The target is a DUF4192 domain-containing protein from Actinomycetota, with the sequence: MSTATAVDYRDEDFARSVRSFLVDVDSHELNALQQDGATAIIDLAGEYESMGCSVNTLLKARVLGRLSDIQVRDFALGSHNHKSMATYLVMWTELLSMAPPGSIAPVASLCAAIAYESADKQSAAQYLGRAIADDGRYSLATLLQRVFASGWPINAFAAMRADLHPKVCAMIFG

The starting design is a 77-residue minibinder: QKPLSFVEQEEKIEKEFEKVEEEISKVGELSEEQKKKLKEFLKVLRKGGSESFKEAFLEEFKRFLRELRRRRRRRRR

In silico complex, binder last:
């Protein structure tokens, strides 16, 4: 009987941690929370770049929680480039596997964007299906379904993200 | 300071949406059904992203519309 082993079954504690980082759009501290979220993404991606993984469970919860903010989500969408795409996919797919219900749609949508740019349309559609199952009206997933179905060239989508990132950085960091 | 910047950016982006909707109406290569679908897509976009996302997407969407018109003009009588 293996029930005495403390395994990774800490979903309730992790879910609570993610909820503690959710962002209220009416917060007086909104810009500071957006800066915190963007910084968390940079720091976590740095760990994946250097080590291929991260043991920083609190940082992972912080990233997932801050993705509830549309500016932080769009910062995340614009964060990868051709060279870093594989690292970001490893990071986002691990976060997707950990995301509690209600926090799946943002990170699933980020995975879909990378899959589409990797010419993996089947995985992109599956990731968007996960996002919609979590939140049936999640705006980014709905937009990406229409973008991908319309046959936008991969290069045009990558160009949009490259144009997006400096704009969202200016809004967050000023 | 920030409220004025947000208001100005929102007004700029809304003017861009109106321009793109007008451009869609002018593309003779699109059927009325296609024009309707593209305008419905813009409604989703208005709700879906940050102002930065909307701006970036509209810039690429205008490029797409210009390419569509250029391709159709190559047909000969």
């Amino acid at each position: 009987m293996s029930t005495a082993t403390a395994v990774d079954y800490r979903d309730e504690d992790f879910a609570r941690s993610v909820r503690s980082f959710l962002v209220d759009v009416d917060s007086h501290e909104l810009n500071a929370l957006q800066q915190d979220g963007a910084t968390a993404i940079i720091d976590l991606a740095g760990e994946y770049e250097s080590m291929g993984c991260s043991v920083n469970t609190l940082l992972k919860a912080r990233v997932l929680g801050r993705l509830s903010d549309i500016q932080v989500r769009d910062f995340a969408l614009g964060s990868h480039n051709h060279k870093s795409m594989a690292t970001y996919l490893v990071m986002w797919t691990e976060l997707l596997s950990m995301a509690p219900p209600g926090s799946i749609a943002p990170v699933a949508s980020l995975c879909a964007a990378i899959a589409y740019e990797s010419a993996d349309k089947q995985s992109a559609a599956q990731y968007l299906g996960r996002a919609i199952a979590d939140d049936g009206r999640y705006s980014l997933a709905t937009l990406l379904q229409r973008v991908f179905a319309s046959g936008w060239p991969i290069n045009a989508f990558a160009a949009m993200r490259a144009d997006l990132h400096p704009k969202v950085c200016a809004m967050i960091f000023g | 300071q920030k409220p004025l910047s947000f208001v100005e950016q929102e007004e700029k982006i809304e003017k861009e949406f109106e321009k793109v909707e007008e451009e869609i109406s002018k593309v003779g290569e699109l059927s009325e059904e296609q024009k309707k679908k593209l305008k419905e897509f813009l409604k989703v976009l208005r709700k879906g992203g940050s102002e930065s996302f909307k701006e970036a997407f509209l810039e690429e969407f205008k490029r797409f519309l210009r390419e569509l018109r250029r391709r159709r003009r190559r047909r000969r009588r």

The site is largely helical. Target residues L77, L140, L143, V147, W152, M160 and L164 form a hydrophobic surface, bordered by the charged R73, D74, R146, D163 and K167. The binder meets it mainly through its second and third helices and the loop between them. All structures and binding outcomes described here are computed rather than measured. Each trial makes one substitution in the template, the best design up to that point.

## Trial 1: F53N

The F53N variant's predicted affinity sinks far below that of the template. In helix 3, binder F53 lies against target D74, L77, L140, L143, M160 and L164, whereas with asparagine the binder cannot be placed reliably. A small polar amide presumably cannot replace an aromatic ring in so hydrophobic a pocket. F53 is retained.

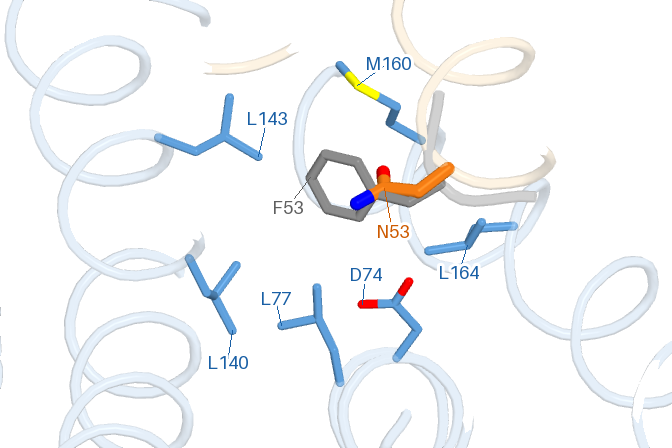
F53N with target D74, L77, L140, L143, M160 and L164, showing the old side chain in gray, the new one in orange and the target's residues in blue. These views use one predicted model apiece and draw its polar contacts as dashes; some don't hold up in repeat predictions, and the text doesn't count them.

## Trial 2: K2R

The K2R variant and the template are predicted to bind about equally. Neither lysine nor arginine at this binder loop position makes lasting contact with the target, and the positive charge is conserved. The template keeps K2.

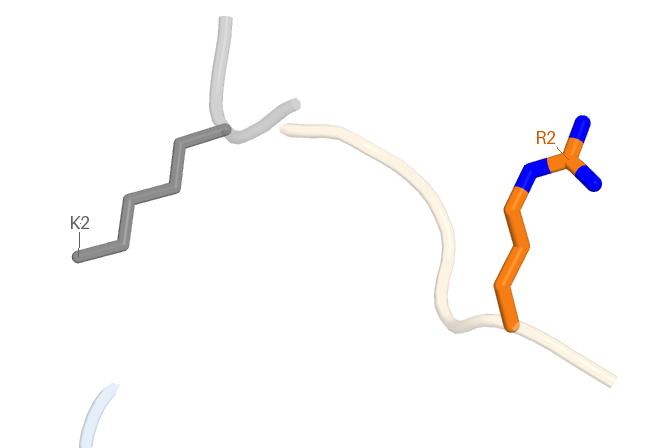
K2R, with the old binder laid onto the new pose and no target residue near enough to draw.

## Trial 3: G49F

G49F pushes predicted binding sharply upward. In the loop between helices 2 and 3, glycine only grazes target I70, R73 and D74, while phenylalanine rests on target S139, L140 and L143. Binder S50 also gains packing against target D74, and binder E60 against target A156, although binder L45 loses target L143. The ring probably helps by covering hydrophobic surface that glycine, lacking a side chain, cannot reach. This variant becomes the template.

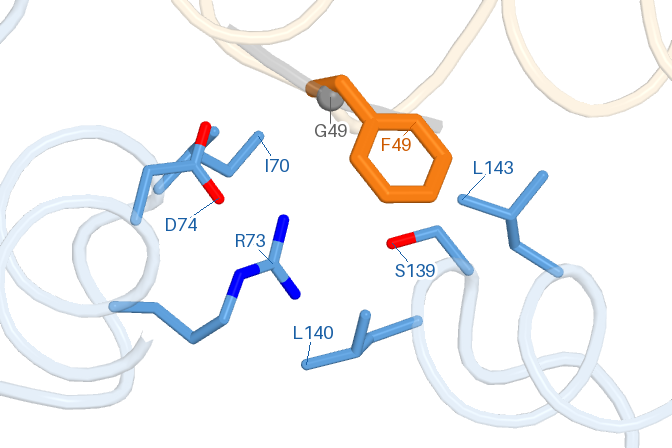
G49F with target I70, R73, D74, S139, L140 and L143.

## Trial 4: V44I

Under V44I, computed affinity for the target holds steady. Both residues pack from helix 2 against target T142, L143 and R146, so the extra carbon of isoleucine finds no new partner. V44 stays.

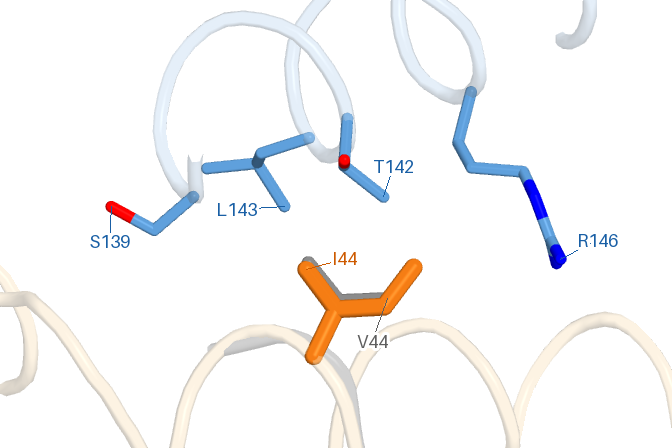
V44I with target S139, T142, L143 and R146.

## Trial 5: E55D

With E55D, the binder is expected to hold the target much as the template does. The helix 3 glutamate lies against target K167, and the shorter aspartate keeps that contact while adding a salt bridge. Such a pair may be worth little at the edge of the site, where water competes for both charges. The substitution is not adopted.

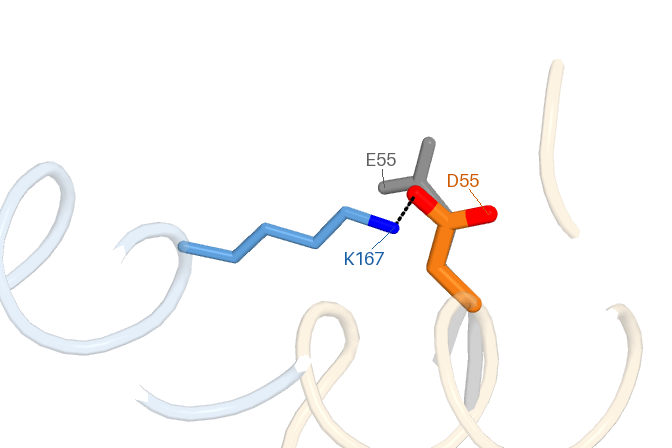
E55D beside target K167.

## Trial 6: F41D

In the F41D variant, the modelled interaction is essentially unaffected. Phenylalanine in helix 2 covers target L143, R146, V147 and S150; aspartate touches only R146, but forms a salt bridge with it. Binder K37 gains a backbone hydrogen bond to the same arginine, and binder F53 gains contact with target L140. These additions plausibly offset the lost packing. The template is unchanged.

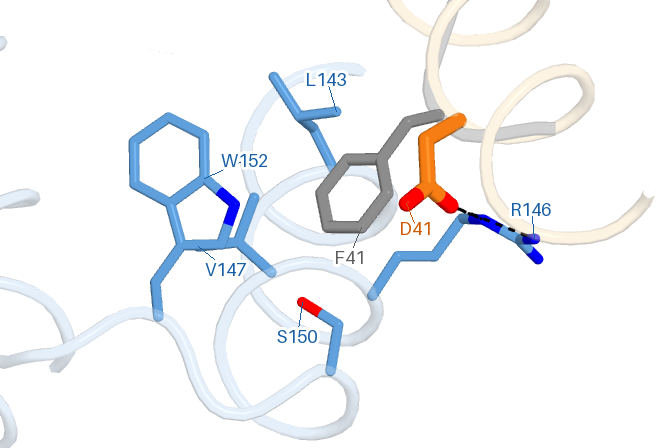
F41D with target L143, R146, V147, S150 and W152.

## Trial 7: F61K

The F61K variant's predicted affinity stays roughly level with the template's. Lysine in helix 3 leans on target W152, as phenylalanine does, which suggests that its long aliphatic stem can stand in for the ring. F61 is kept.

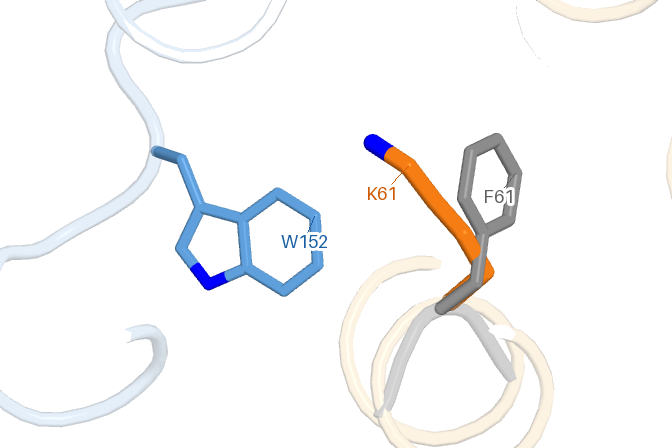
F61K beside target W152.

## Trial 8: F41I

Compared with the template, the F41I variant is predicted to bind more tightly. Isoleucine retains the ring's contacts with target R146 and V147 and gives up L143 and S150. Binder L45 regains target L143, while binder E60 comes near the like charge of target D163. The compact, branched side chain may let helix 2 settle more comfortably, though the contacts alone do not establish this. F41I joins G49F in the template.

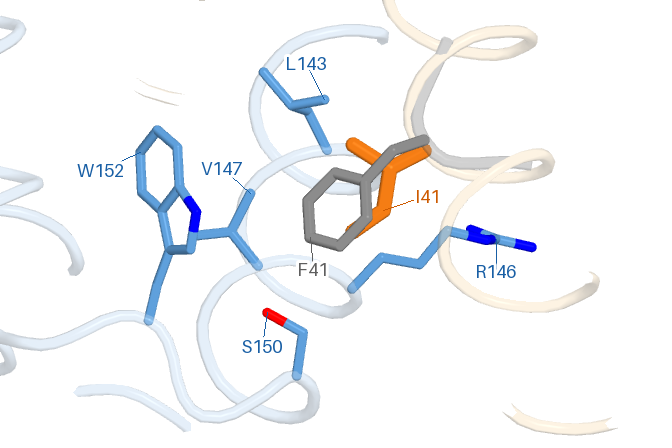
F41I with target L143, R146, V147, S150 and W152.

## Trial 9: I41R

I41R drives modelled binding steeply downward. Packing against target R146 and V147 gives way to a positive charge close to R146. In helix 3, binder F61 and F64 both lose target W152, and binder E60 is no longer near target D163. Repulsion is a likelier cause than polarity alone, since the negatively charged aspartate is tolerated at this position. I41 remains.

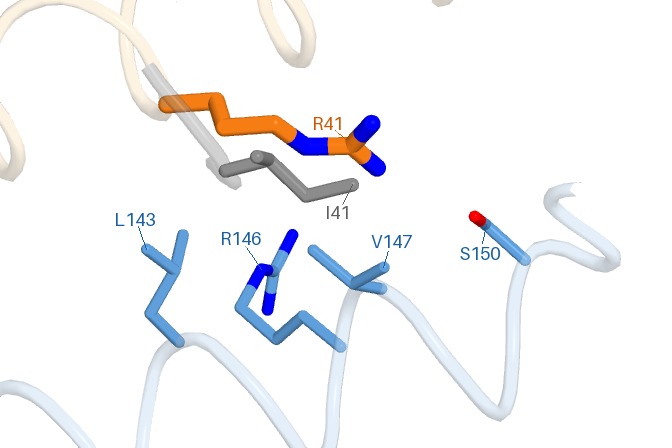
I41R with target L143, R146, V147 and S150.

## Trial 10: F57Q

Under F57Q, predicted affinity changes little. The helix 3 phenylalanine touches target L143, V147, W152 and M160, of which glutamine keeps only M160. Binder L38 now reaches target W152 and may compensate in part, but the contacts do not fully explain why so much packing is dispensable. The template retains F57.

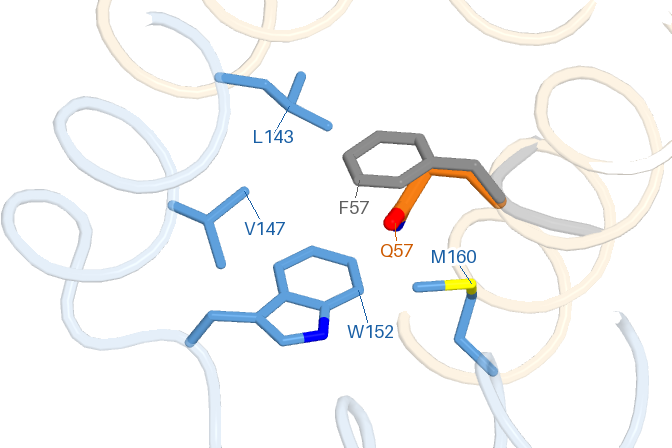
F57Q with target L143, V147, W152 and M160.

## Trial 11: E59K

With E59K, the design is computed to bind about as tightly as the template. The helix 3 glutamate has no stable partner on the target. Lysine forms a salt bridge with target D163 but also approaches target K167, so attraction and repulsion may cancel. Binder E60 also ceases to lie near target D163. E59 is kept.

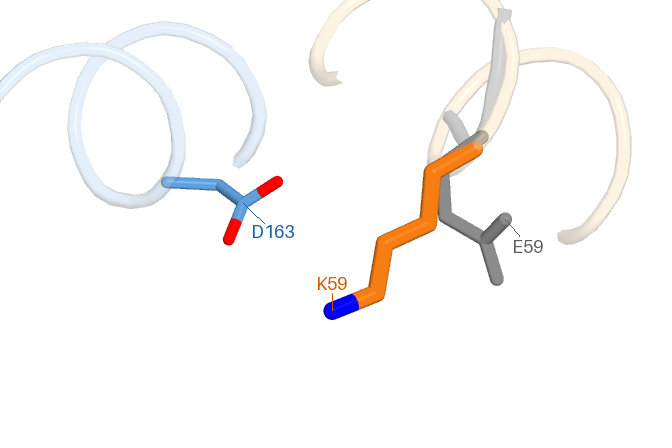
E59K beside target D163.

## Trial 12: F64Y

In the F64Y variant, the predicted interaction is neither favoured nor disfavoured. Either ring extends from helix 3 onto target W152 and P153, and the tyrosine hydroxyl adds no hydrogen bond to the target. The substitution is not carried forward.

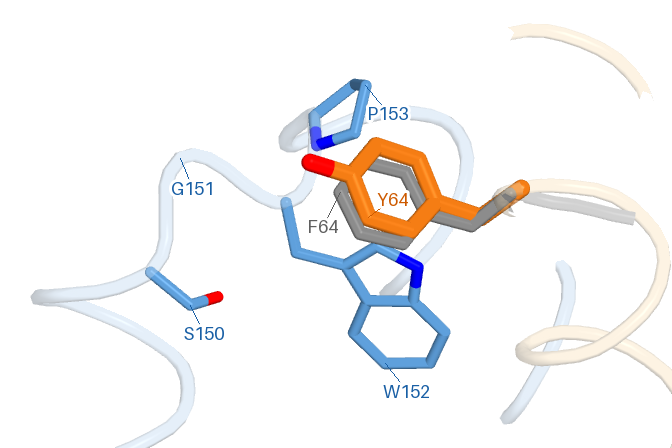
F64Y with target S150, G151, W152 and P153.

## Trial 13: F49L

The F49L variant's computed affinity falls below the template's. Leucine still meets target S139 and L143, but not L140. The adjacent binder loop residues also lose contacts: G48 its backbone hydrogen bond to target R73, and S50 its backbone hydrogen bond and packing with target D74. Because both bonds also form with glycine at position 49, they do not require a ring. Phenylalanine seems instead to be the one residue tried that reaches L140 while leaving them intact. F49 stays.

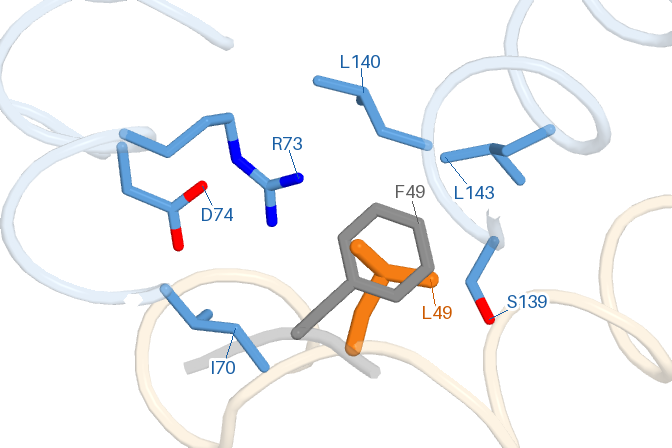
F49L with target I70, R73, D74, S139, L140 and L143.

## Trial 14: E16T

The E16T variant and the template are expected to bind alike. This helix 1 position has no persistent target contact with either side chain, which probably explains why its charge matters little. E16 is retained.

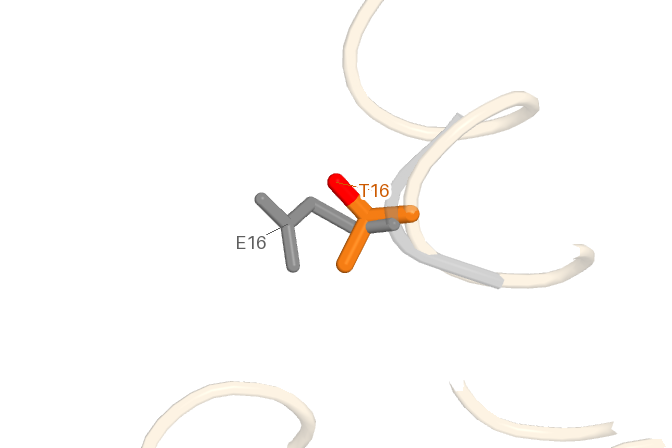
E16T, with no target residue close enough to be shown.

## Trial 15: L38M

L38M moves predicted binding in neither direction. Leucine in helix 2 only brushes target S150, and methionine makes no consistent contact, so little is lost at the interface. The template keeps L38.

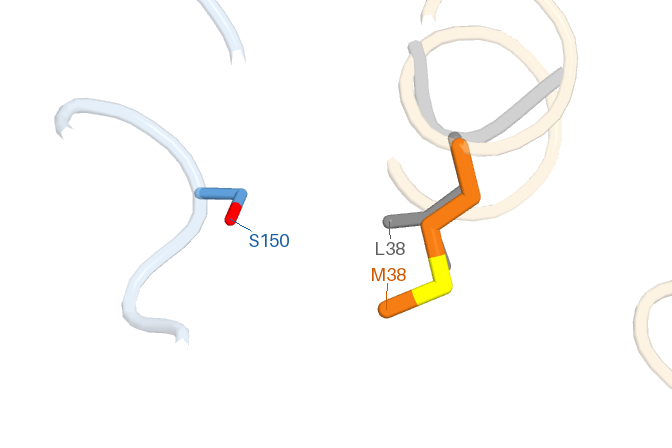
L38M beside target S150.

## Trial 16: E55Y

Under E55Y, modelled affinity holds about steady. Glutamate packs against target K167, whereas tyrosine scarcely reaches it. Together with E55D, this suggests that neither charge nor close packing at binder position 55 contributes much. E55 remains.

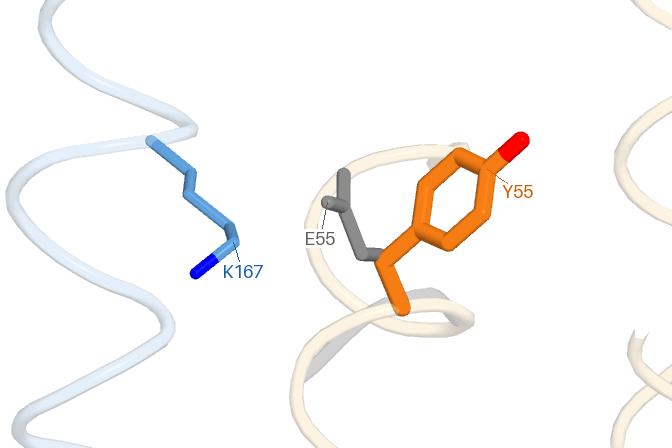
E55Y beside target K167.

## Trial 17: E60M

With E60M, the binder is predicted to hold the target much like the template. Methionine in helix 3 preserves the contacts with target W152 and M160, adds A156, and removes the like charge near target D163. However, binder I41 loses target V147 and binder F64 loses target P153, which may balance these gains. The substitution is not adopted.

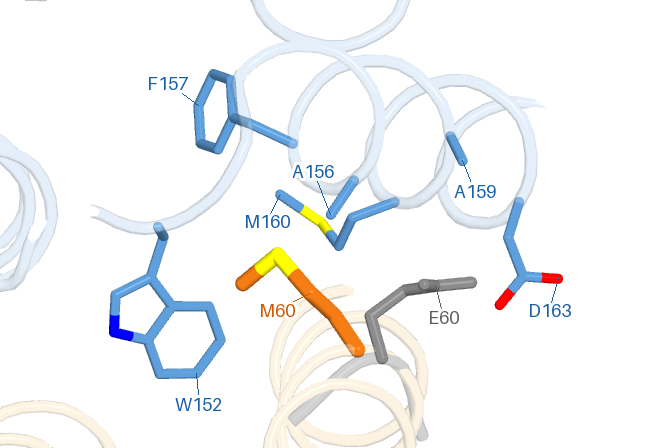
E60M with target W152, A156, F157, A159, M160 and D163.

## The resulting design and the target's preferences

The best design overall is G49F/F41I, which is predicted to bind far better than the starting design and has a confidently modelled interface.

Its sequence is: QKPLSFVEQEEKIEKEFEKVEEEISKVGELSEEQKKKLKEILKVLRKGFSESFKEAFLEEFKRFLRELRRRRRRRRR

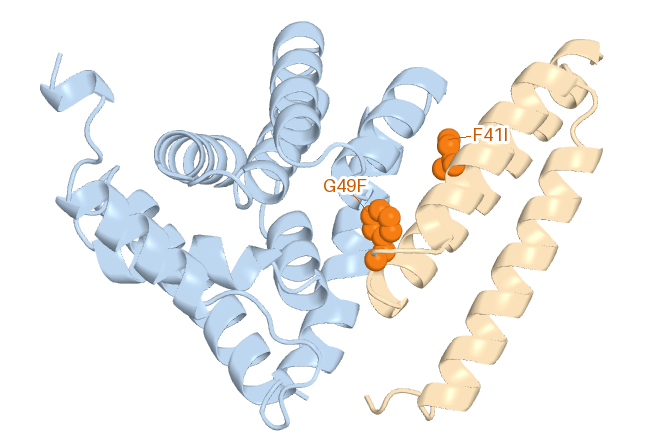
The whole final complex, with the target in pale blue, the binder in pale orange and the G49F/F41I side chains as orange spheres.

The predictions favour aromatic side chains at binder positions 49 and 53, covering the hydrophobic surface around target L140 and L143. Glycine and leucine both fare worse than phenylalanine at 49, and asparagine fares far worse at 53. The favoured loop arrangement also preserves hydrogen bonds from binder G48 to target R73 and S139, and from binder S50 to target D74. At binder position 41, the predictions prefer the branched, hydrophobic isoleucine to phenylalanine or aspartate, and strongly disfavour arginine.

Binder V44, L45, S52 and A56 supply further packing, although of these only V44 is varied. Binder positions 57, 60, 61 and 64 surround target W152 and each tolerates the single substitution tried, while new salt bridges from 55 or 59 bring no predicted gain. On this evidence, a design should keep F49 and F53, place a compact hydrophobic residue at 41, and avoid a small polar residue at 53 or a positive charge facing target R146.